User: The target is the ATP synthase F subunit from Arthrobacter: MSSADVNEAETGSGPGGGTGGAGTDRGTGSNGTGTVAALGEPALLQGYRLAGAVLFPASSETEIRAAWSTLPDTVAAVVLTPAAAEVLAGDLADPSAPLTVVLPR

The starting binder is an antibody Fv: VH: QVQLQQSGPRLVRPSQTLSLTCAISGDSITNSSVHWSWIRQSPSRGLEWLGRTFLLNQQLNDYAVSVKSRITVNPDTSRNQFTLQLNSVTPEDTALYYCARFVLSDDESGFDYWGQGTLVTVSS VL: QSALTQPASVSGSPGQSITISCTGTSSDSSLIEFVTWYQQHPDKAPKVLLYYGSKRASGVSSRFSGSKSGNTASLTISGLQAEDQADYHCSSFPRNRLGVFGGGTKLTVL

Structure prediction before any mutation:
């Protein structure tokens, strides 16, 4: 049996060298927040390689759904390409989903 | 051809750290299209995913809740390998440990290459 | 208990067909959407058979097929052969999780 289904937003995953750009009051590594992901067609996401954004390239409907389902539990917010947001429209309504922002067309 | 070769001790005493290495050939630890995982198997628990690392534009890790407080998975890009460290082991950590590659594409989603397995016994 | 339920064992005679089920909980329908099937012979690592419930991995015989209906994925092995005797596992990656495995099914070829 796998415990992957219990990947809630718990601190400890990747407690980086403490106080990176996450801006935590404690000045220590990961506390289960702070990671911003960008998901969708890679060409549209290159500008989101800012210091905190992690890119999840996915272009087809199947790739987008699978990437969404495998997002690390430390991801607090996701920037979506318009195509990815269309594919994931039903998933974005889930109250347990991370916060999302859709890129302009 | 992708191959995953495991190494590490087969006997670990309670309260110590279990440490295993997975060496990769035929692929790179930096392949951003795949994830690198540790999975264990025991008669009582079956197959159990423990954690992963993957290298996008930065390193990310996820760990199973049951072991999250004790586990670390680290890539080593210079040696093209990744490691498992599981701290404070008990006899319940006795299991057959596998490393595996997780692939994700339109046609494939799952663990397509596995190491040979390492039976680790935790005992005094 | 695993979120994916498989029968503990199944058996069949050479030449026959058998089916192994993998049932997800009704509260998480995404469990079955991404089911992957593995075959594991004694003392060997698992080997992938089917991705996405039905897509055969490279080199896998067409005797192995998969389908899904409702909250259950099924692996069917036709033309049973002695070398099919093994353990079979299903797995999935539901939302916000990775590496959910069923309990495994031991197939005995009589």
């Amino acid at each position: 049996m796998s415990s992957a289904d219990v990947n809630e937003a718990e601190t400890g995953s990747g407690p980086g060298g403490g106080t990176g750009g996450a801006g935590t009051d404690r000045g220590t590594g990961s506390n289960g927040t702070g990671t911003v992901a960008a998901l969708g067609e890679p060409a549209l996401l290159q500008g989101y390689r800012l210091a905190g954004a992690v890119l999840f390239p996915a272009s087809s409907e199947t790739e987008i759904r699978a990437a969404w389902s495998t997002l690390p539990d430390t991801v607090a917010a996701v920037v979506l390409t318009p195509a990815a947001a269309e594919v994931l429209a039903g998933d974005l309504a889930d109250p347990s989903a991370p916060l999302t922002v859709v890129l302009p067309r | 051809q992708v191959q995953l070769q495991q190494s590490g001790p087969r006997l670990v005493r309670p309260s110590q750290t279990l440490s295993l290495t997975c060496a990769i050939s035929g692929d790179s630890i930096t392949n951003s299209s795949v994830h690198w995982s540790w999975i264990r198997q025991s008669p009582s628990r079956g197959l159990e995913w423990l954690g992963r690392t993957f290298l996008l534009n930065q390193q990310l890790n996820d760990y199973a809740v049951s072991v999250k407080s004790r586990i670390t998975v680290n890539p080593d890009t210079s040696r093209n390998q990744f490691t498992l460290q599981l701290n404070s082991v008990t006899p319940e950590d006795t299991a057959l440990y596998y490393c595996a590659r997780f692939v994700l594409s339109d046609d494939e989603s799952g663990f397509d290459y596995w190491g040979q397995g390492t039976l680790v016994t935790v005992s005094s | 208990q695993s979120a994916l339920t498989q029968p503990a064992s199944v058996s069949g005679s050479p030449g026959q067909s058998i089916t192994i089920s993998c049932t997800g909980t009704s509260s998480d329908s995404s469990l079955i959407e991404f089911v992957t099937w593995y075959q594991q012979h004694p003392d060997k690592a698992p080997k992938v058979l089917l991705y996405y419930g039905s897509k055969r991995a490279s080199g896998v015989s067409s005797r192995f097929s998969g389908s899904k209906s409702g909250n259950t994925a099924s692996l069917t092995i036709s033309g049973l052969q002695a070398e099919d005797q093994a353990d079979y596992h299903c797995s999935s990656f539901p939302r916000n999780r990775l590496g959910v495995f069923g309990g495994g099914t031991k197939l005995t070829v009589l």

How does it sit?

Reply: Every structure and binding effect described here is computed rather than measured. H: and L: mark the binder's heavy and light chains, numbered sequentially, and unprefixed residues are the target's.

CDR-H2 lies along a target strand, with H:Phe54, H:Leu56 and H:Leu60 covering a hydrophobic patch of Val54, Phe56 and the loop residue Pro72. CDR-H3 and the light-chain loops meet the helix spanning Thr62 to Thr70.

User: What happens to binding with H:Gln58Trp and H:Leu104His?

Reply: It likely drops sharply. Originally, H:Gln58 in CDR-H2 rests against Val54, and H:Leu104 in CDR-H3 against Ala66. The variant cannot be placed reliably. Tryptophan's bulk or histidine's polarity could be responsible, but this trial cannot separate them.

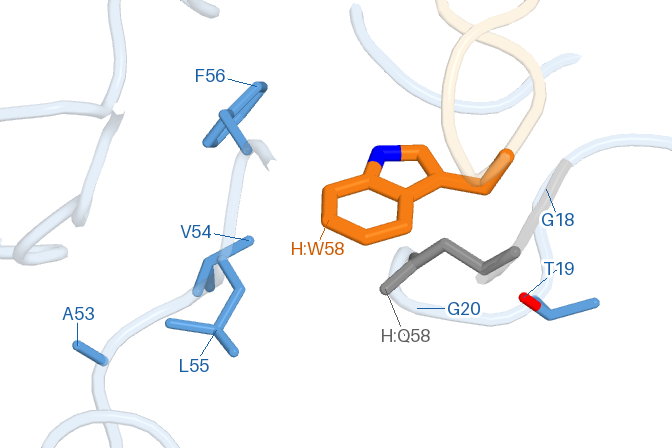
H:Gln58Trp near Val54 and Phe56, with the old side chain gray, the new one orange and target residues blue. Each close-up shows one of several predicted models, with close polar atoms joined by dashes; the text counts only contacts that most of the models share.

User: Would H:Leu56Arg make the binder better?

Reply: Probably not; it looks far worse. The leucine covers Val54 and Phe56, and no dependable binding arrangement emerges with arginine. The loop, as it stands, may struggle to fit a long, charged side chain against that patch.

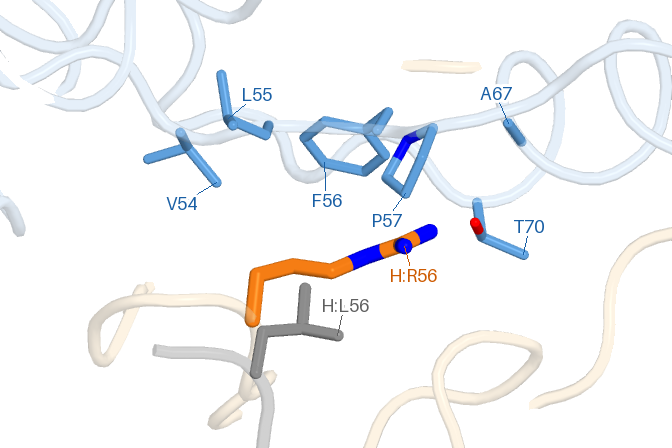
H:Leu56Arg beside Val54, Leu55 and Phe56.

User: Do L:Glu33Gln and L:Tyr52Met leave binding better or worse?

Reply: Much worse, by prediction. L:Glu33 in CDR-L1 grazes Arg65, while L:Tyr52 in CDR-L2 leans on Thr62. The mutations remove a negative charge and an aromatic ring beside the helix. Either might matter, but the variant's placement is too uncertain to tell.

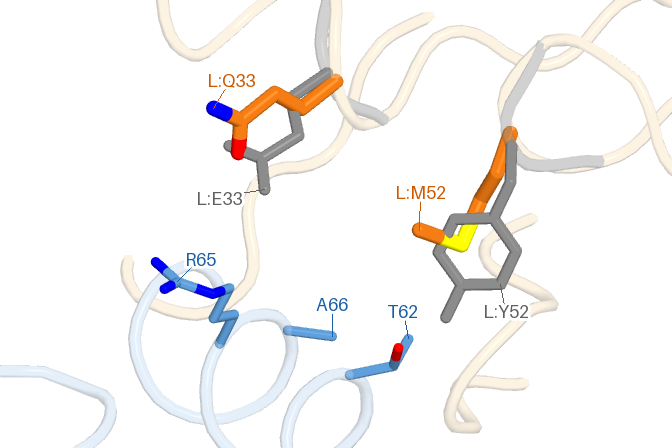
L:Tyr52Met and L:Glu33Gln near Thr62 and Arg65, with the variant overlaid on the earlier pose.

User: Is the H:Gln58Met version a better binder than the best design so far?

Reply: No, they are predicted to be on par. The binder shifts, but methionine meets Val54 as glutamine does, suggesting that this contact does not need the amide.

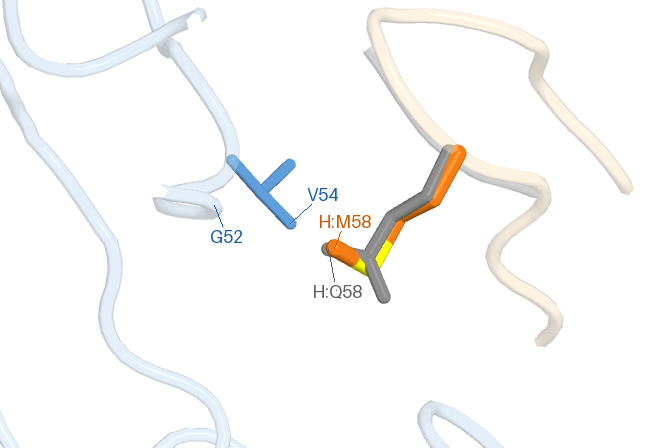
H:Gln58Met near Gly52 and Val54, with the old binder overlaid on the new pose.

User: Is the L:Arg97Leu variant a poorer binder?

Reply: No, it is modelled as equivalent. This CDR-L3 arginine lies against Ala4 and Asp5, whereas leucine only brushes Thr24. As the binder moves, L:Arg95 gains packing and a backbone hydrogen bond with Ser69, and H:Leu60 leaves Phe56. These changes may offset each other.

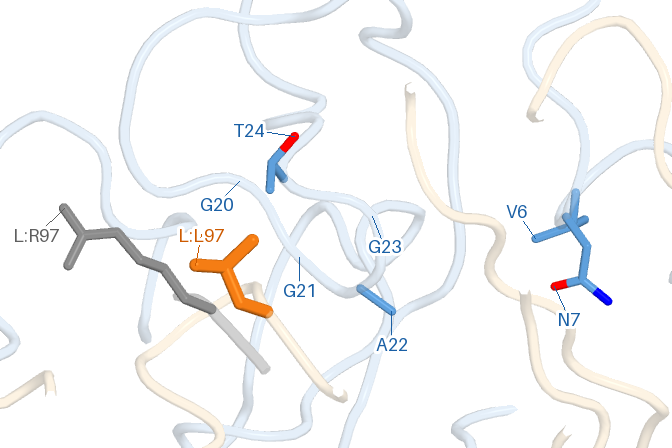
L:Arg97Leu near Val6, Asn7 and Thr24.

User: Is binding diminished with L:Gly99Thr?

Reply: No, it is expected to stay about level. The CDR-L3 glycine skims Ala4, and threonine finds no lasting partner. In the shifted pose, H:Asn57 loses its Arg49 contact and its hydrogen bond to Leu55, and H:Leu60 leaves Phe56, apparently at little cost.

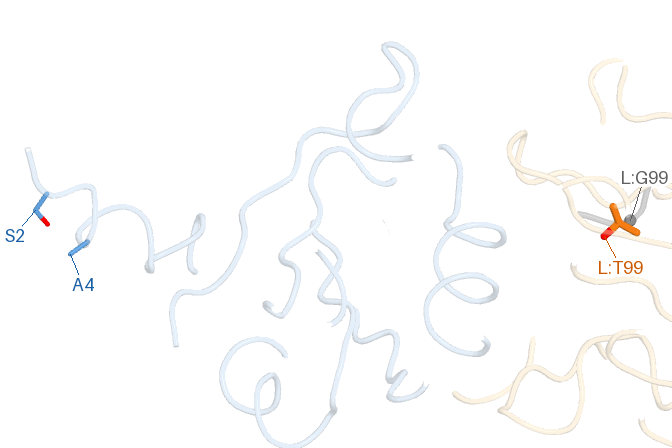
L:Gly99Thr near Ser2 and Ala4.

User: What happens with H:Asn57Ile and H:Gln58Val?

Reply: Binding likely falls steeply, so the start remains the best design so far. There, H:Asn57 touches Arg49 and hydrogen-bonds to the backbone of Ala53 and Leu55, while H:Gln58 meets Val54. The variant has no trustworthy placement. Two adjacent beta-branched residues might strain CDR-H2, though neither can be blamed individually.

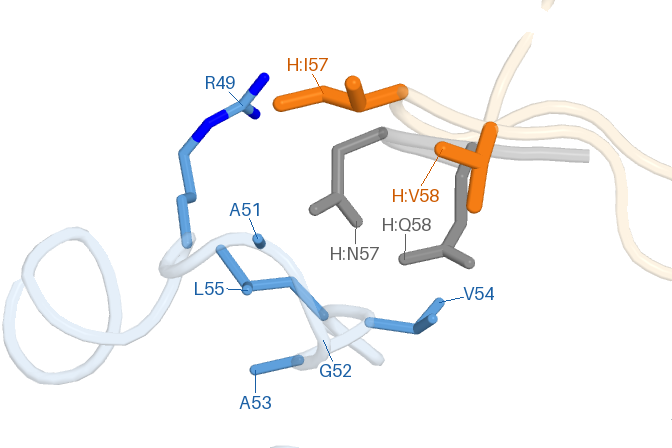
H:Asn57Ile and H:Gln58Val near Arg49, Ala53 and Val54, with the variant overlaid on the earlier pose.

User: Would L:Pro94Lys improve the binder?

Reply: Probably, yes, and it is carried forward. Both residues merely graze Ser69, so the benefit seems indirect: removing proline may let CDR-L3 settle differently. The binder shifts, bringing H:Phe102 and H:Leu104 against Thr70 and L:Glu33 against Arg65, while L:Phe93 loses its backbone hydrogen bond to Ser69.

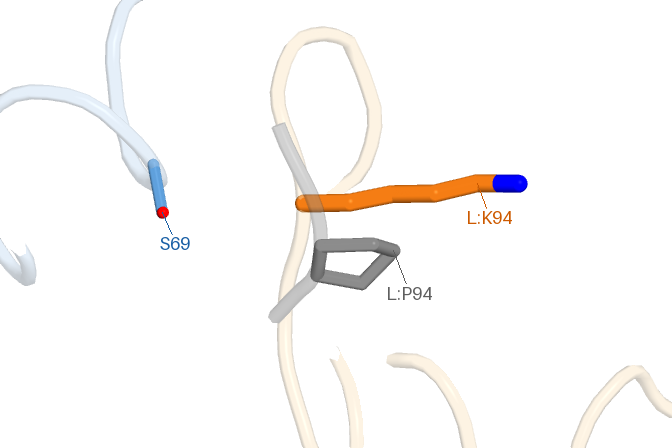
L:Pro94Lys beside Ser69, with the old binder overlaid on the new pose.

User: Tell me whether H:Asp106Tyr with L:Lys94Tyr binds better or worse than the best design so far.

Reply: Far worse, in the prediction. H:Asp106 in CDR-H3 hydrogen-bonds to Ser60 and touches the like-charged Glu63. Tyrosine keeps the Glu63 contact and adds a backbone hydrogen bond there, but loses Ser60. L:Tyr94, like lysine, hardly reaches Ser69.

Elsewhere, contacts form with Pro72 and Asp73, while H:Asn57 loses its bond to Leu55 and H:Phe102 leaves Thr70. This mixed exchange does not clearly explain so large a drop.

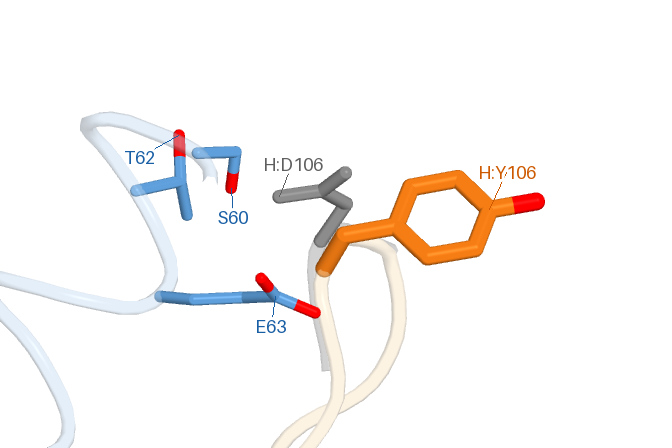
H:Asp106Tyr near Ser60, Thr62 and Glu63.

User: Is the H:Asn57Gly version a better binder?

Reply: No, it is computed to be on par, and is not kept. The pose shifts, and glycine gives up asparagine's Arg49 contact and hydrogen bonds to Ala53 and Leu55. Those bonds may be worth little more than the bonds to water they replace.

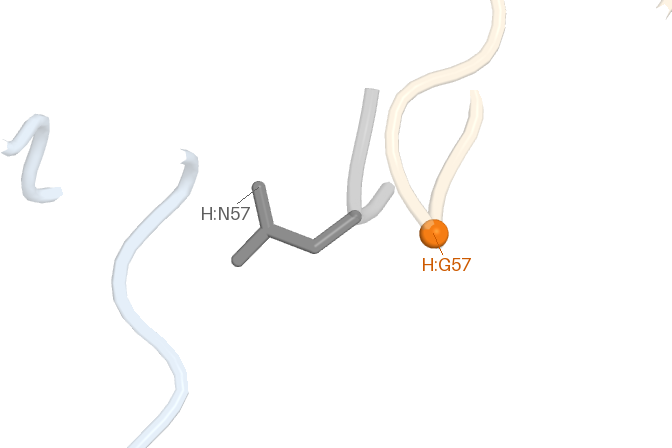
H:Asn57Gly, with the old binder overlaid on the new pose and no target residue close enough to draw.

User: Is the variant with H:Phe54Val and L:Glu33Trp a poorer binder?

Reply: Yes, it is predicted to be far poorer. H:Phe54 covers Phe56 and Pro72, and L:Glu33 now lies against Arg65 and forms a salt bridge with it. The variant's position is uncertain. Valine may be too small to cover the patch, and tryptophan cannot pair with arginine as an acid does; either loss could contribute.

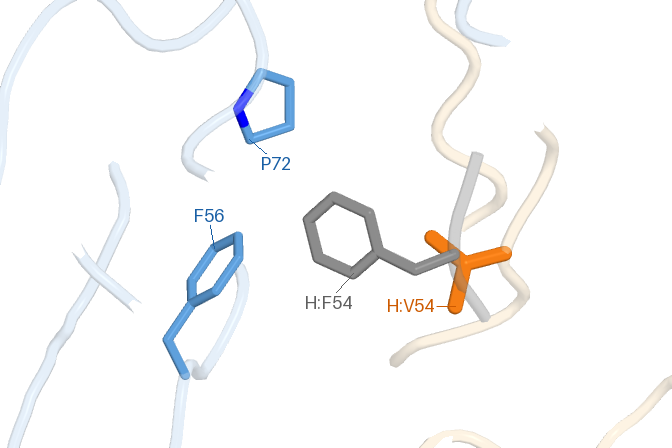
H:Phe54Val beside Phe56 and Pro72.

User: Is binding diminished when H:Leu56Arg and H:Asn57Gly are combined?

Reply: No, it is predicted to be enhanced, and both mutations are kept. Arginine lies against Val54, as leucine does, and adds a hydrogen bond to the Leu55 backbone, which H:Gly57 no longer engages. As the pose shifts, H:Asp62 gains a bond to the Asp73 backbone, while H:Leu104 leaves Thr70.

Glycine alone looks neutral, so it may give arginine the flexibility or the vacant backbone partner it needs. However, the earlier arginine trial also lacks L:Lys94, which could contribute.

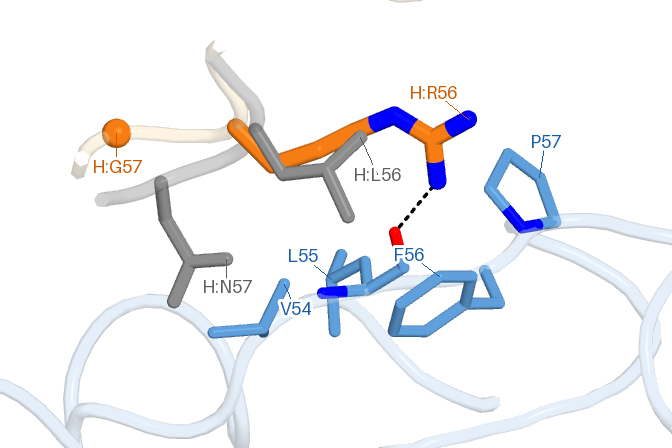
H:Leu56Arg and H:Asn57Gly near Val54, Leu55 and Phe56, with the old binder overlaid on the new pose.

User: What happens to binding with L:Arg95Tyr and L:Leu98Asn?

Reply: It likely goes down. In CDR-L3, L:Arg95 touches Ser69, Leu71 and Pro98, shares a backbone-to-backbone hydrogen bond with Ser69, and bonds to the Ser96 backbone. L:Leu98 rests on Thr70.

The variant sits differently: tyrosine meets Trp68 and Asp94 and hydrogen-bonds to Ser96, while asparagine has no consistent partner. Losing these contacts at the helix's end may explain the decline, though the two mutations cannot be judged separately.

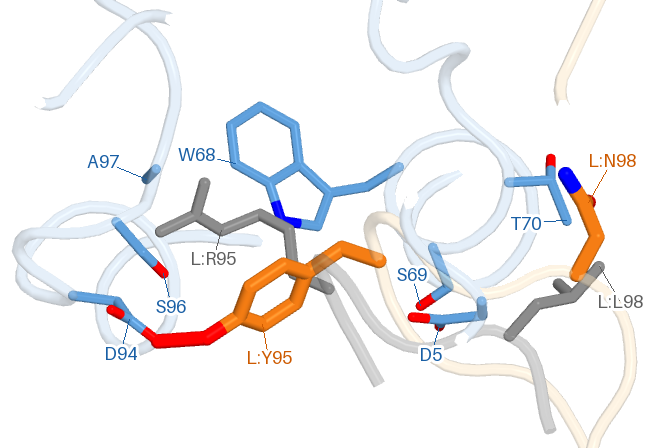
L:Arg95Tyr and L:Leu98Asn near Trp68, Ser69, Thr70, Asp94 and Ser96.

User: Would H:Leu104Val with H:Ser109Phe make the binder better?

Reply: Probably, yes, and this becomes the best design so far. Both positions are in CDR-H3. Valine keeps leucine's contact with Ala66. The serine has no lasting contact, whereas phenylalanine reaches Ala66 and Thr70, whose methyl groups suit a nonpolar ring. The smaller valine may leave room for it, but neither mutation is tried alone.

The binder also shifts. L:Phe93 trades packing against Ala66 and Ser69 for a backbone hydrogen bond to Ser69, and L:Asn96 trades packing against Asp73 for hydrogen bonds to Asp73 and Ser96.

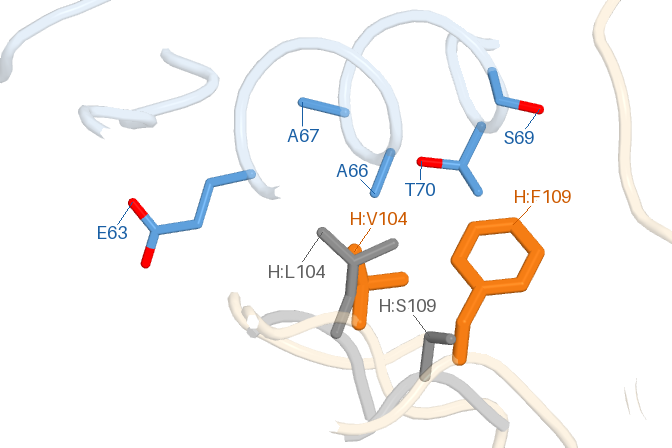
H:Leu104Val and H:Ser109Phe near Ala66, Ala67 and Thr70.

User: Does L:Asn96Gly leave binding better or worse?

Reply: Neither; predicted binding is about equal, so asparagine stays. Glycine loses the Ser96 hydrogen bond but keeps the one to Asp73, which uses the CDR-L3 backbone and needs no side chain. In the shifted pose, L:Arg95 gains a bond to the Pro72 backbone and H:Arg56 leaves Phe56.

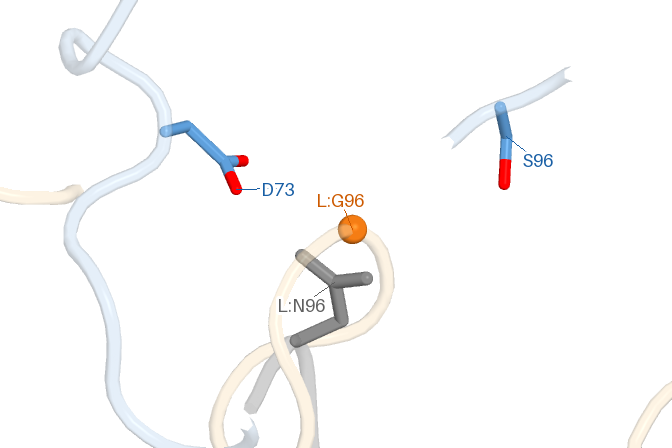
L:Asn96Gly near Asp73 and Ser96.

User: Which design is best overall?

Reply: The one carrying H:Leu56Arg, H:Asn57Gly, H:Leu104Val, H:Ser109Phe and L:Pro94Lys. It is predicted to bind far better than the start, and its interface is modelled with confidence. Its sequence is: VH: QVQLQQSGPRLVRPSQTLSLTCAISGDSITNSSVHWSWIRQSPSRGLEWLGRTFLRGQQLNDYAVSVKSRITVNPDTSRNQFTLQLNSVTPEDTALYYCARFVVSDDEFGFDYWGQGTLVTVSS VL: QSALTQPASVSGSPGQSITISCTGTSSDSSLIEFVTWYQQHPDKAPKVLLYYGSKRASGVSSRFSGSKSGNTASLTISGLQAEDQADYHCSSFKRNRLGVFGGGTKLTVL

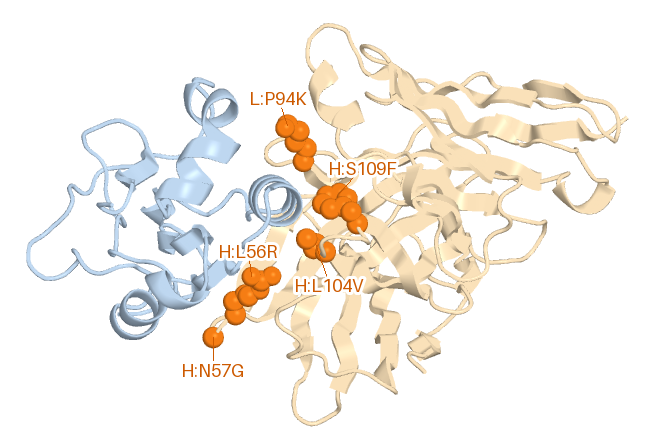
The final complex, with the target pale blue, the binder pale orange and side chains that differ from the start as orange spheres.

User: What does this target want from a binder?

Reply: The predictions favor covering two surfaces. On the Val54, Phe56 and Pro72 patch, they favor aromatic H:Phe54, and H:Arg56 paired with H:Gly57 so that arginine can both pack and reach the strand's backbone. Glutamine or methionine serves at H:58.

On the helix, they favor nonpolar H:Val104 and H:Phe109 together over Ala66 and Thr70. The best design also keeps acidic L:Glu33 at Arg65, aromatic L:Tyr52 at Thr62, hydrogen-bonding H:Asp106 at Ser60, and L:Arg95 and L:Leu98 near the helix's end, although these are only changed in paired mutations. Lysine is preferred to proline at L:94, while L:96, L:97 and L:99 tolerate the substitutions tried.

The predictions argue against adding H:Arg56 alone to the starting design, placing beta-branched residues at both H:57 and H:58, or combining H:Trp58 with H:His104. Each mutation is best judged alongside the residues around it.